# Changing a nanobody against a DUF433 protein

The starting design, a 118-residue nanobody, has no reliably predicted seat on its target, a DUF433 domain-containing protein from Pseudomonadota. All structures and binding effects here are computed, not measured.

Target: MTDWTTCAAVERNPRKISGAWAFTGTRVPVYALFENLESGATVSDFLEWYPEVQDWQVMAVLKHEAEYFKTPDGE

Starting nanobody: EVQLVESGGGLVQAGGSLRLSCAASGFTSNFLVDGWYRQAPGKQRVVVASILIGDITEYPDSVKGRFTISRDNAKNTVYLQMNSLKPEDTAVYYCAKLSLTRDFKKHWGQGTQVTVSS

Predicted complex (target, then binder):
Amino acid sequence: MTDWTTCAAVERNPRKISGAWAFTGTRVPVYALFENLESGATVSDFLEWYPEVQDWQVMAVLKHEAEYFKTPDGE
Amino acid sequence: EVQLVESGGGLVQAGGSLRLSCAASGFTSNFLVDGWYRQAPGKQRVVVASILIGDITEYPDSVKGRFTISRDNAKNTVYLQMNSLKPEDTAVYYCAKLSLTRDFKKHWGQGTQVTVSS
């Protein structure tokens, strides 16, 4: 499970979206990005469909998740 | 089951170039990250190139400007172009992919040897 507390592009408000992590200043949950990408959508598609989300926010979320990739498994 | 197969490794003289390929099969969705690691004898496996969905690339300083990651989605293949090779680049190079499935599982290839002679 990703720790979003250090990602500036997202925020969590217990009173919004059942406390889900969302792109800062929007009501668009972070999981919507990943669900759309998993279904085959592009980042450009997502930004077109959710225009309140800014490009830098999507990039920050993707970079945040990619940090797990850079750390080699202890295996 | 996702399978990754590297190719393109071999012996090359210092200053030379190699292009590694990573062919993926057995998947049903895109990957969040495609990348290349290397492991020199007695050292930890470290990332040398990554490309995110959305085409953002990242490289450690040790290879920046010399290595370029790219991908061909039509062929489900990821490449590592390695230029200006040095003996210190000698390692087993591994393709790795982080899947977009709910597990965010990291998949590894078997590795391909790159040897750079002086």

Numbering is sequential along each chain, not by antibody convention. Residues belong to the binder unless marked as the target's.

## Trial 1: T101S

Q: T101, in CDR3, has no established contacts. Does T101S improve the fit?

A: No, predicted binding is about the same, so T101 stays. The pose remains uncertain.

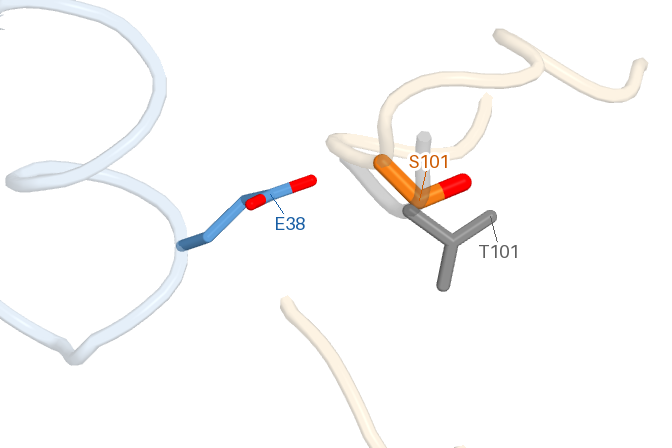
T101S near target E38, with the old side chain gray, the new orange and the target's residues blue. In every panel, a dashed line is a polar contact in that particular model; the description keeps to bonds found in a majority of the models.

## Trial 2: L52W + K97Y + F104Q

Q: L52 (CDR2), K97 and F104 (CDR3) also lack known partners. Is this trio a help, a hindrance or neither?

A: A predicted hindrance, and it is dropped. No dependable pose explains why.

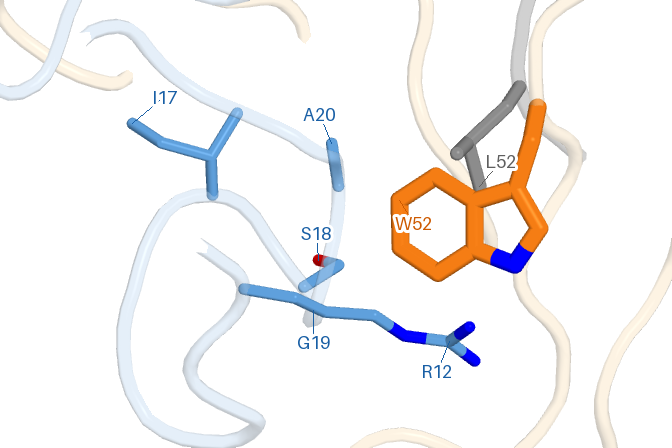
L52W near target R12 and I17, with the old binder overlaid on the new pose.

## Trial 3: S29G + V33I + L98R

Q: S29, V33 (CDR1) and L98 (CDR3) have no settled contacts. Do these changes weaken binding?

A: No, they strengthen predicted binding, giving a new running best with a defined pose. G29 grazes target E38, and I33 rests on target E65 and F69. R98 salt-bridges target E65, hydrogen-bonds to target T2 and lies against target Y68 and F69. Charge pairing and added nonpolar contact may both contribute.

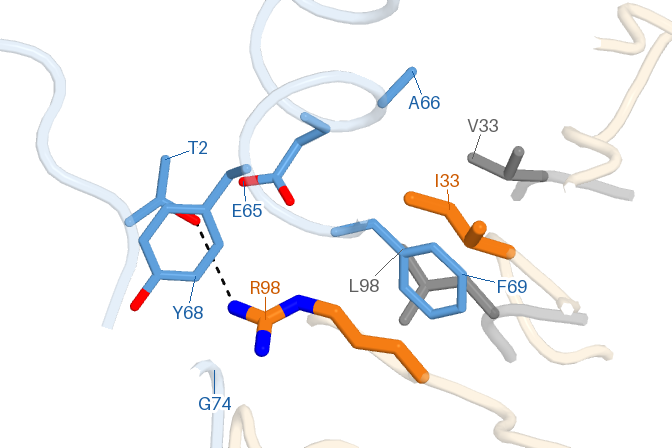
L98R and V33I with target T2, E65, Y68 and F69.

## Trial 4: L32Q

Q: L32 (CDR1) sits against target F34, E38 and E65. Does L32Q strengthen or weaken the complex?

A: It greatly weakens the modelled complex and is discarded. The pose becomes uncertain, suggesting that a polar amide cannot replace leucine against the aromatic ring.

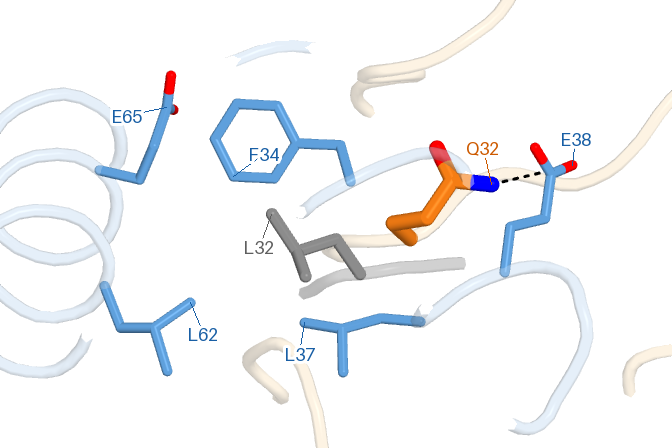
L32Q with target F34, E38 and E65.

## Trial 5: S50T + R102Y + D103S

Q: S50 (CDR2) touches target F69, while R102 and D103 (CDR3) have no steady partners. Does binding survive these changes?

A: Yes, and it is predicted to improve, so all are kept. T50 additionally reaches target K70, Y102 brushes target E38, and S103 stays free, though L52 loses target A66. Threonine's extra methyl may improve packing, but its effect is not isolated.

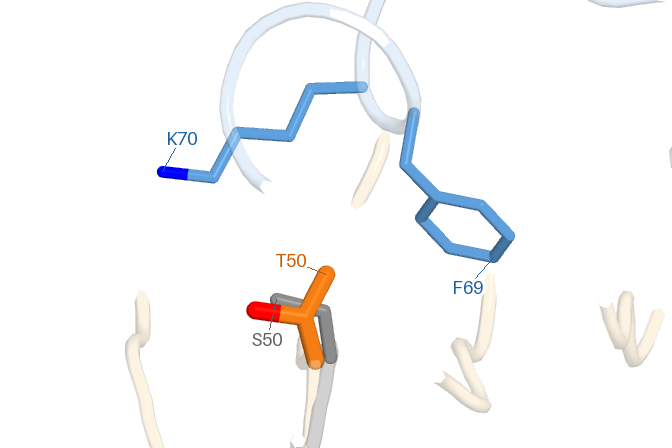
S50T with target F69 and K70.

## Trial 6: I33V + G54N + L100P

Q: I33 contacts target A66 and F69, and G54 (CDR2) has no steady partner. L100 (CDR3) meets target F34 and E65, its backbone hydrogen-bonding to target E38. Does this variant bind less or more avidly than the running best?

A: Less avidly, by prediction, so it is dropped. N54 reaches target L62, but V33 loses target A66 and P100 loses the hydrogen bond, plausibly because proline lacks a backbone NH. N30, L32 and S99 also lose contacts with target E38.

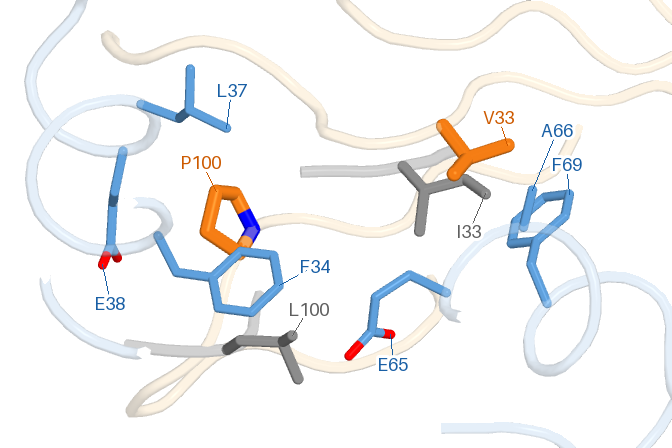
L100P and I33V with target F34, E38, A66 and F69.

## Trial 7: I33F + I53H + R98Y

Q: I33 touches target A66 and F69, I53 (CDR2) touches target L37 and E38, and R98 pairs with target E65. Do these changes improve complementarity?

A: No, predicted binding worsens, and none is kept. F33 adds target E65 and H53 hydrogen-bonds to the target backbone, but Y98 cannot form the salt bridge. Framework Y37 loses its packing against target F69, perhaps through crowding by the new rings.

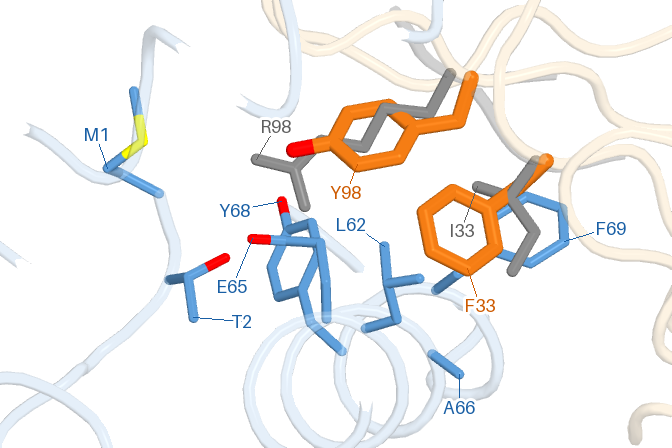
R98Y and I33F with target E65, A66, Y68 and F69.

## Trial 8: G35F

Q: G35 (CDR1) just grazes target F69. What is your verdict on G35F: help, hindrance or neither?

A: A large predicted hindrance, so glycine stays. No reliable pose remains, probably because there is no room for a ring.

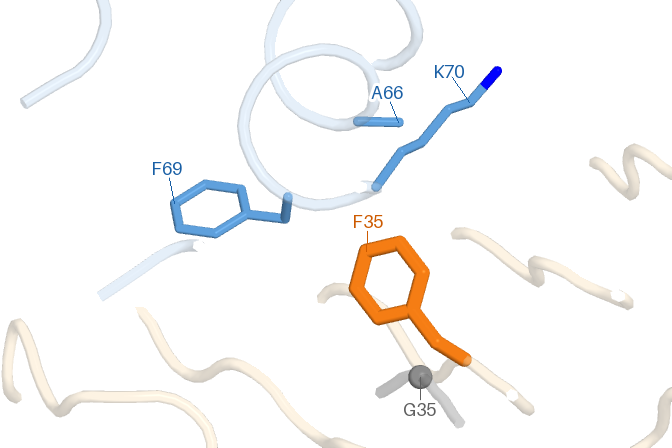
G35F with target A66, F69 and K70.

## Trial 9: L100I

Q: L100 lies against target F34 and E65 and bonds to target E38. Does L100I weaken binding?

A: No, predicted binding looks unaffected, and leucine stays. I100 preserves these contacts, and T101 adds a backbone hydrogen bond to target E38. Either branched hydrophobe seems to suit.

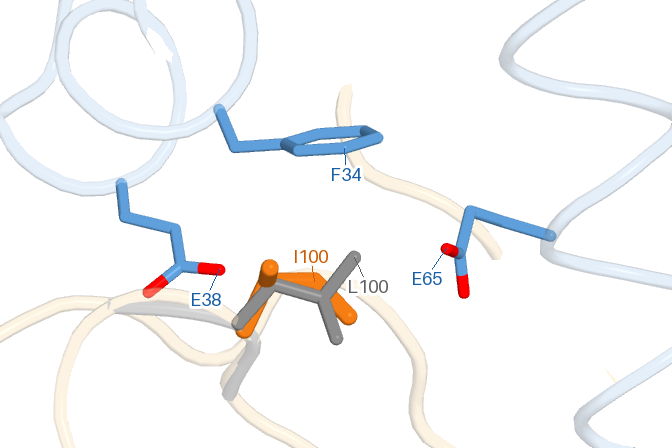
L100I with target F34, E38 and E65.

## Trial 10: G54N

Q: G54 makes no lasting contact. Does G54N alone strengthen or weaken the complex?

A: It strengthens the modelled complex and is kept. N54 meets target L62 and L52 regains target A66, though T101 leaves target Y31. Broader CDR2 contact likely helps, a benefit apparently masked in trial 6.

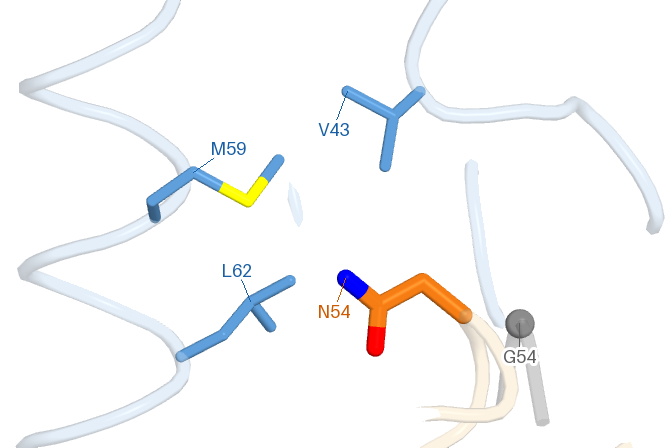
G54N with target V43, M59 and L62.

## Trial 11: G35H + K97D + S99T

Q: G35 and K97 skim target F69, and S99 (CDR3) hydrogen-bonds to target E38. Does binding survive these changes intact?

A: No, predicted binding weakens sharply, and they are discarded. The pose is unresolved. Bulk at 35 is a suspect, as is an added carboxylate near an acidic surface.

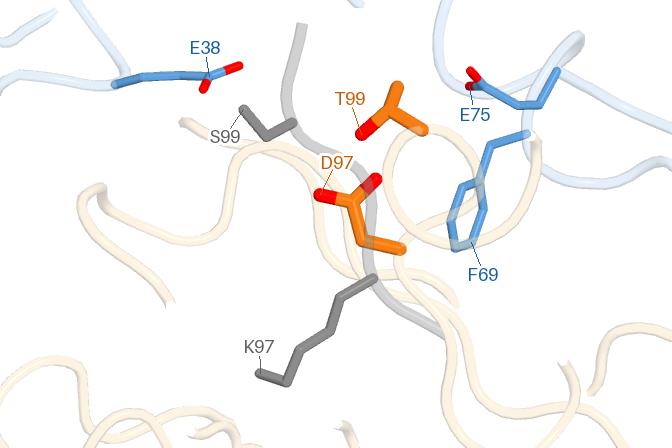
S99T and K97D with target E38 and F69, overlaid on the earlier design's pose.

## Trial 12: D34E + E58D + T101S

Q: D34 (CDR1) brushes target F69, and E58 (CDR2) salt-bridges target K70 near the like-charged target E67. T101 contacts target F34, E35 and E38. Is binding less or more avid with these changes?

A: More avid, by prediction, making this the running best. E34 and D58 keep the old contacts, while S101 hydrogen-bonds to target E38 through both side chain and backbone. Serine may fit more closely, but the credit cannot be divided. Its neutral result in trial 1 comes from a design without a settled pose.

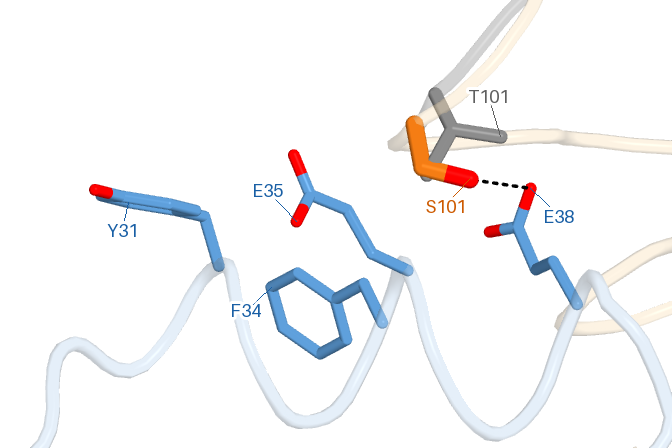
T101S with target F34, E35 and E38.

## Trial 13: D55G + S101T + Y102P

Q: D55 (CDR2) has no steady partner, while S101 bonds to target E38 and Y102 grazes it. Do these changes improve the fit?

A: No, predicted binding is far worse, and they are dropped. G55 and P102 make no lasting contact. T101 loses target F34, E35 and the backbone bond, and S99 releases target E38, suggesting a distorted loop.

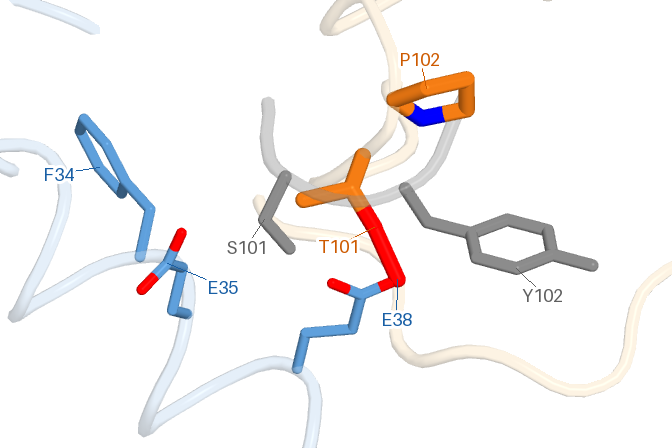
S101T and Y102P with target F34, E35 and E38.

## Trial 14: A96G + S99Y + Y102R

Q: A96 (CDR3) rests on target F69, while S99 bonds to target E38 and Y102 skims it. Do these changes help, hinder or do neither?

A: They greatly hinder predicted binding and are discarded. G96 scarcely reaches target F69, Y99 meets target E38 without the hydrogen bond, and R102 only brushes the surface. Losing two small, well-placed contacts probably matters.

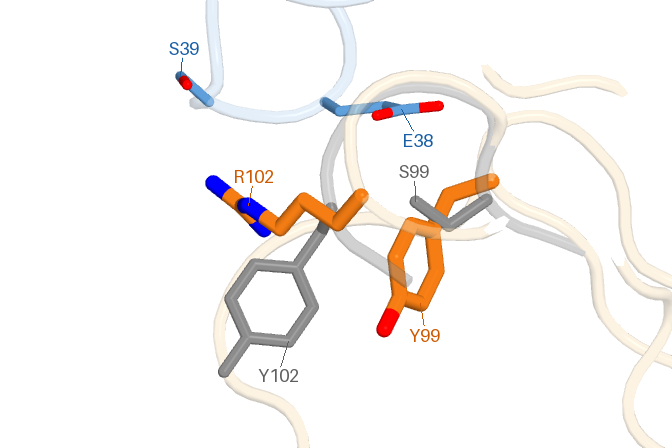
S99Y and Y102R with target E38 and S39.

## Trial 15: G35Y + A96D + Y102N

Q: G35 and A96 border target F69, and Y102 grazes target E38. Do these changes weaken binding?

A: Yes, severely in the prediction, so none is kept. No trustworthy pose remains, plausibly because bulk and charge intrude where the target's ring sits.

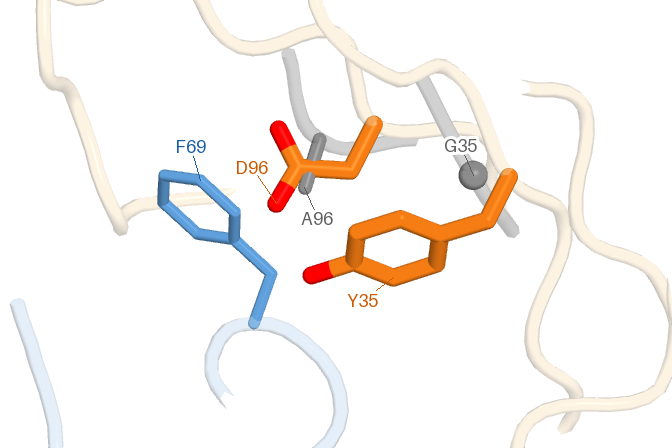
G35Y and A96D with target F69.

## Trial 16: I33V + T50S + L100P

Q: I33 and T50 flank target F69, and L100 bonds to target E38. Do these changes strengthen or weaken the complex?

A: They greatly weaken the computed complex and are dropped. V33 loses target A66, S50 hardly reaches target F69, and P100 forfeits the backbone bond. N30 and L32 also leave target E38. Both contact patches appear to loosen.

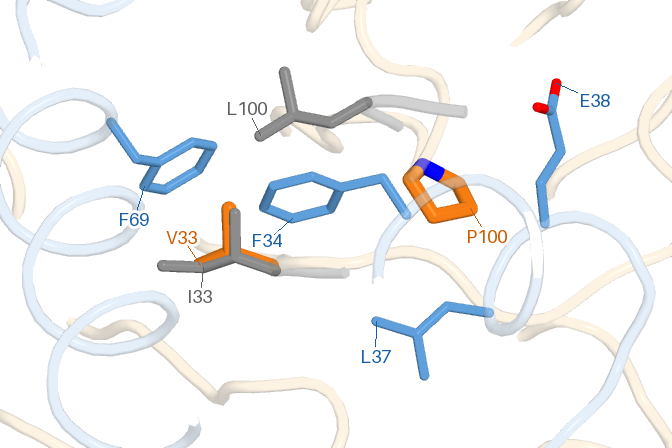
L100P and I33V with target L37, E38 and F69, the old binder overlaid on the new pose.

## Trial 17: I33V + T50S + S101T

Q: Besides target F69, I33 touches target A66 and T50 touches target K70, while S101 holds target E38. Does binding come through these changes intact?

A: No, predicted binding falls steeply, and the running best stands. V33 and S50 retain only target F69, and T101 merely grazes target E38. Each reversal differs by one methyl, suggesting a close fit.

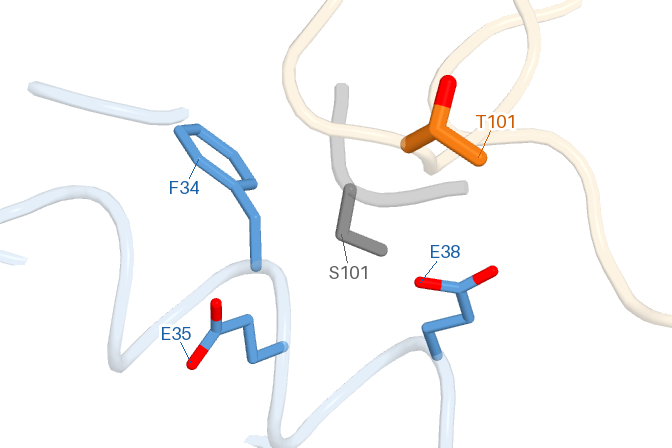
S101T with target F34, E35 and E38.

## Trial 18: I33R + I53F + S101H

Q: I33 meets target A66 and F69, I53 meets target L37 and E38, and S101 bonds to target E38. Does this variant bind less or more avidly?

A: Far less avidly, by prediction, so it is discarded. Without a clear pose the cause is uncertain, though all three side chains grow and arginine brings charge to a nonpolar patch.

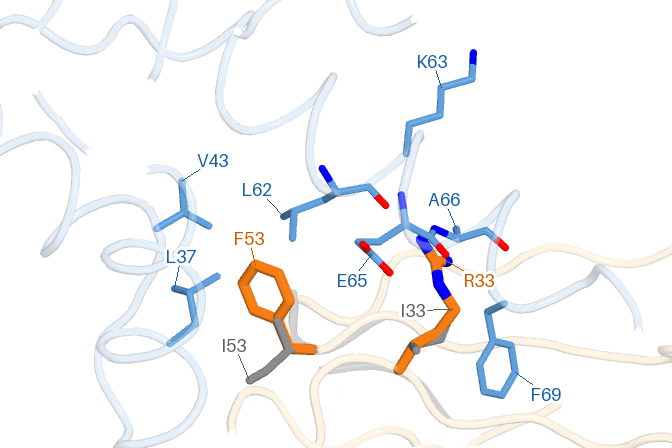
I33R and I53F with target L37, A66 and F69, overlaid on the earlier design's pose.

## Trial 19: L100T + S101K + K106H

Q: L100 and S101 engage target F34 and E38, while K106 (CDR3) touches target F69 and bonds to its backbone. Do these changes improve complementarity?

A: No, predicted binding worsens greatly, and they are dropped. T100 and H106 add hydrogen bonds to target E38 and D73 respectively, but T100 loses target E65 and K101 only skims target E38. The new bonds apparently cannot offset the poorer loop fit.

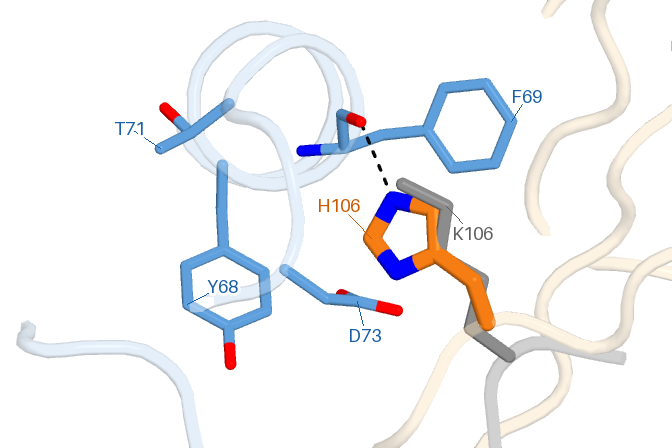
K106H with target F69 and D73.

## The overall best

The design from trial 12 is best, carrying S29G + V33I + D34E + S50T + G54N + E58D + L98R + T101S + R102Y + D103S. It is predicted to bind far better than the start, with moderate confidence in its interface.

Final nanobody: EVQLVESGGGLVQAGGSLRLSCAASGFTGNFLIEGWYRQAPGKQRVVVATILINDITDYPDSVKGRFTISRDNAKNTVYLQMNSLKPEDTAVYYCAKRSLSYSFKKHWGQGTQVTVSS

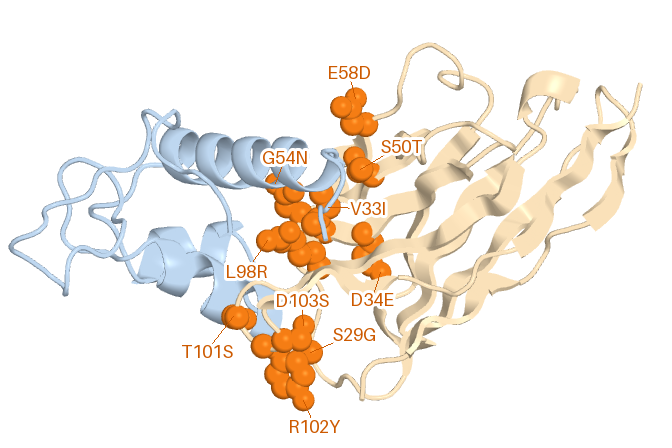
The final complex, with the target pale blue, the binder pale orange and changed side chains as orange spheres.

## What this target wants

The predictions favor two contact patches. Around target F69, they favor isoleucine at 33, threonine at 50, and tiny residues at 35 and 96, with Y37 and K106 bonding to the target backbone. R98 lies against target Y68 and F69. Its salt bridge seems secondary, being absent from the final design and present in several poorer variants.

Around target F34 and E38, they favor aliphatic side chains at 32, 53 and 100, small hydroxyl-bearing serines at 99 and 101, and backbone hydrogen bonds from 30, 100 and 101. Asparagine at 54 also helps.

Avoid bulk at 35 and polar glutamine at 32. Proline at 100, charge at 33 or 96, and larger residues at 99 or 101 also look unfavorable in this pose, though that evidence comes only from combined changes.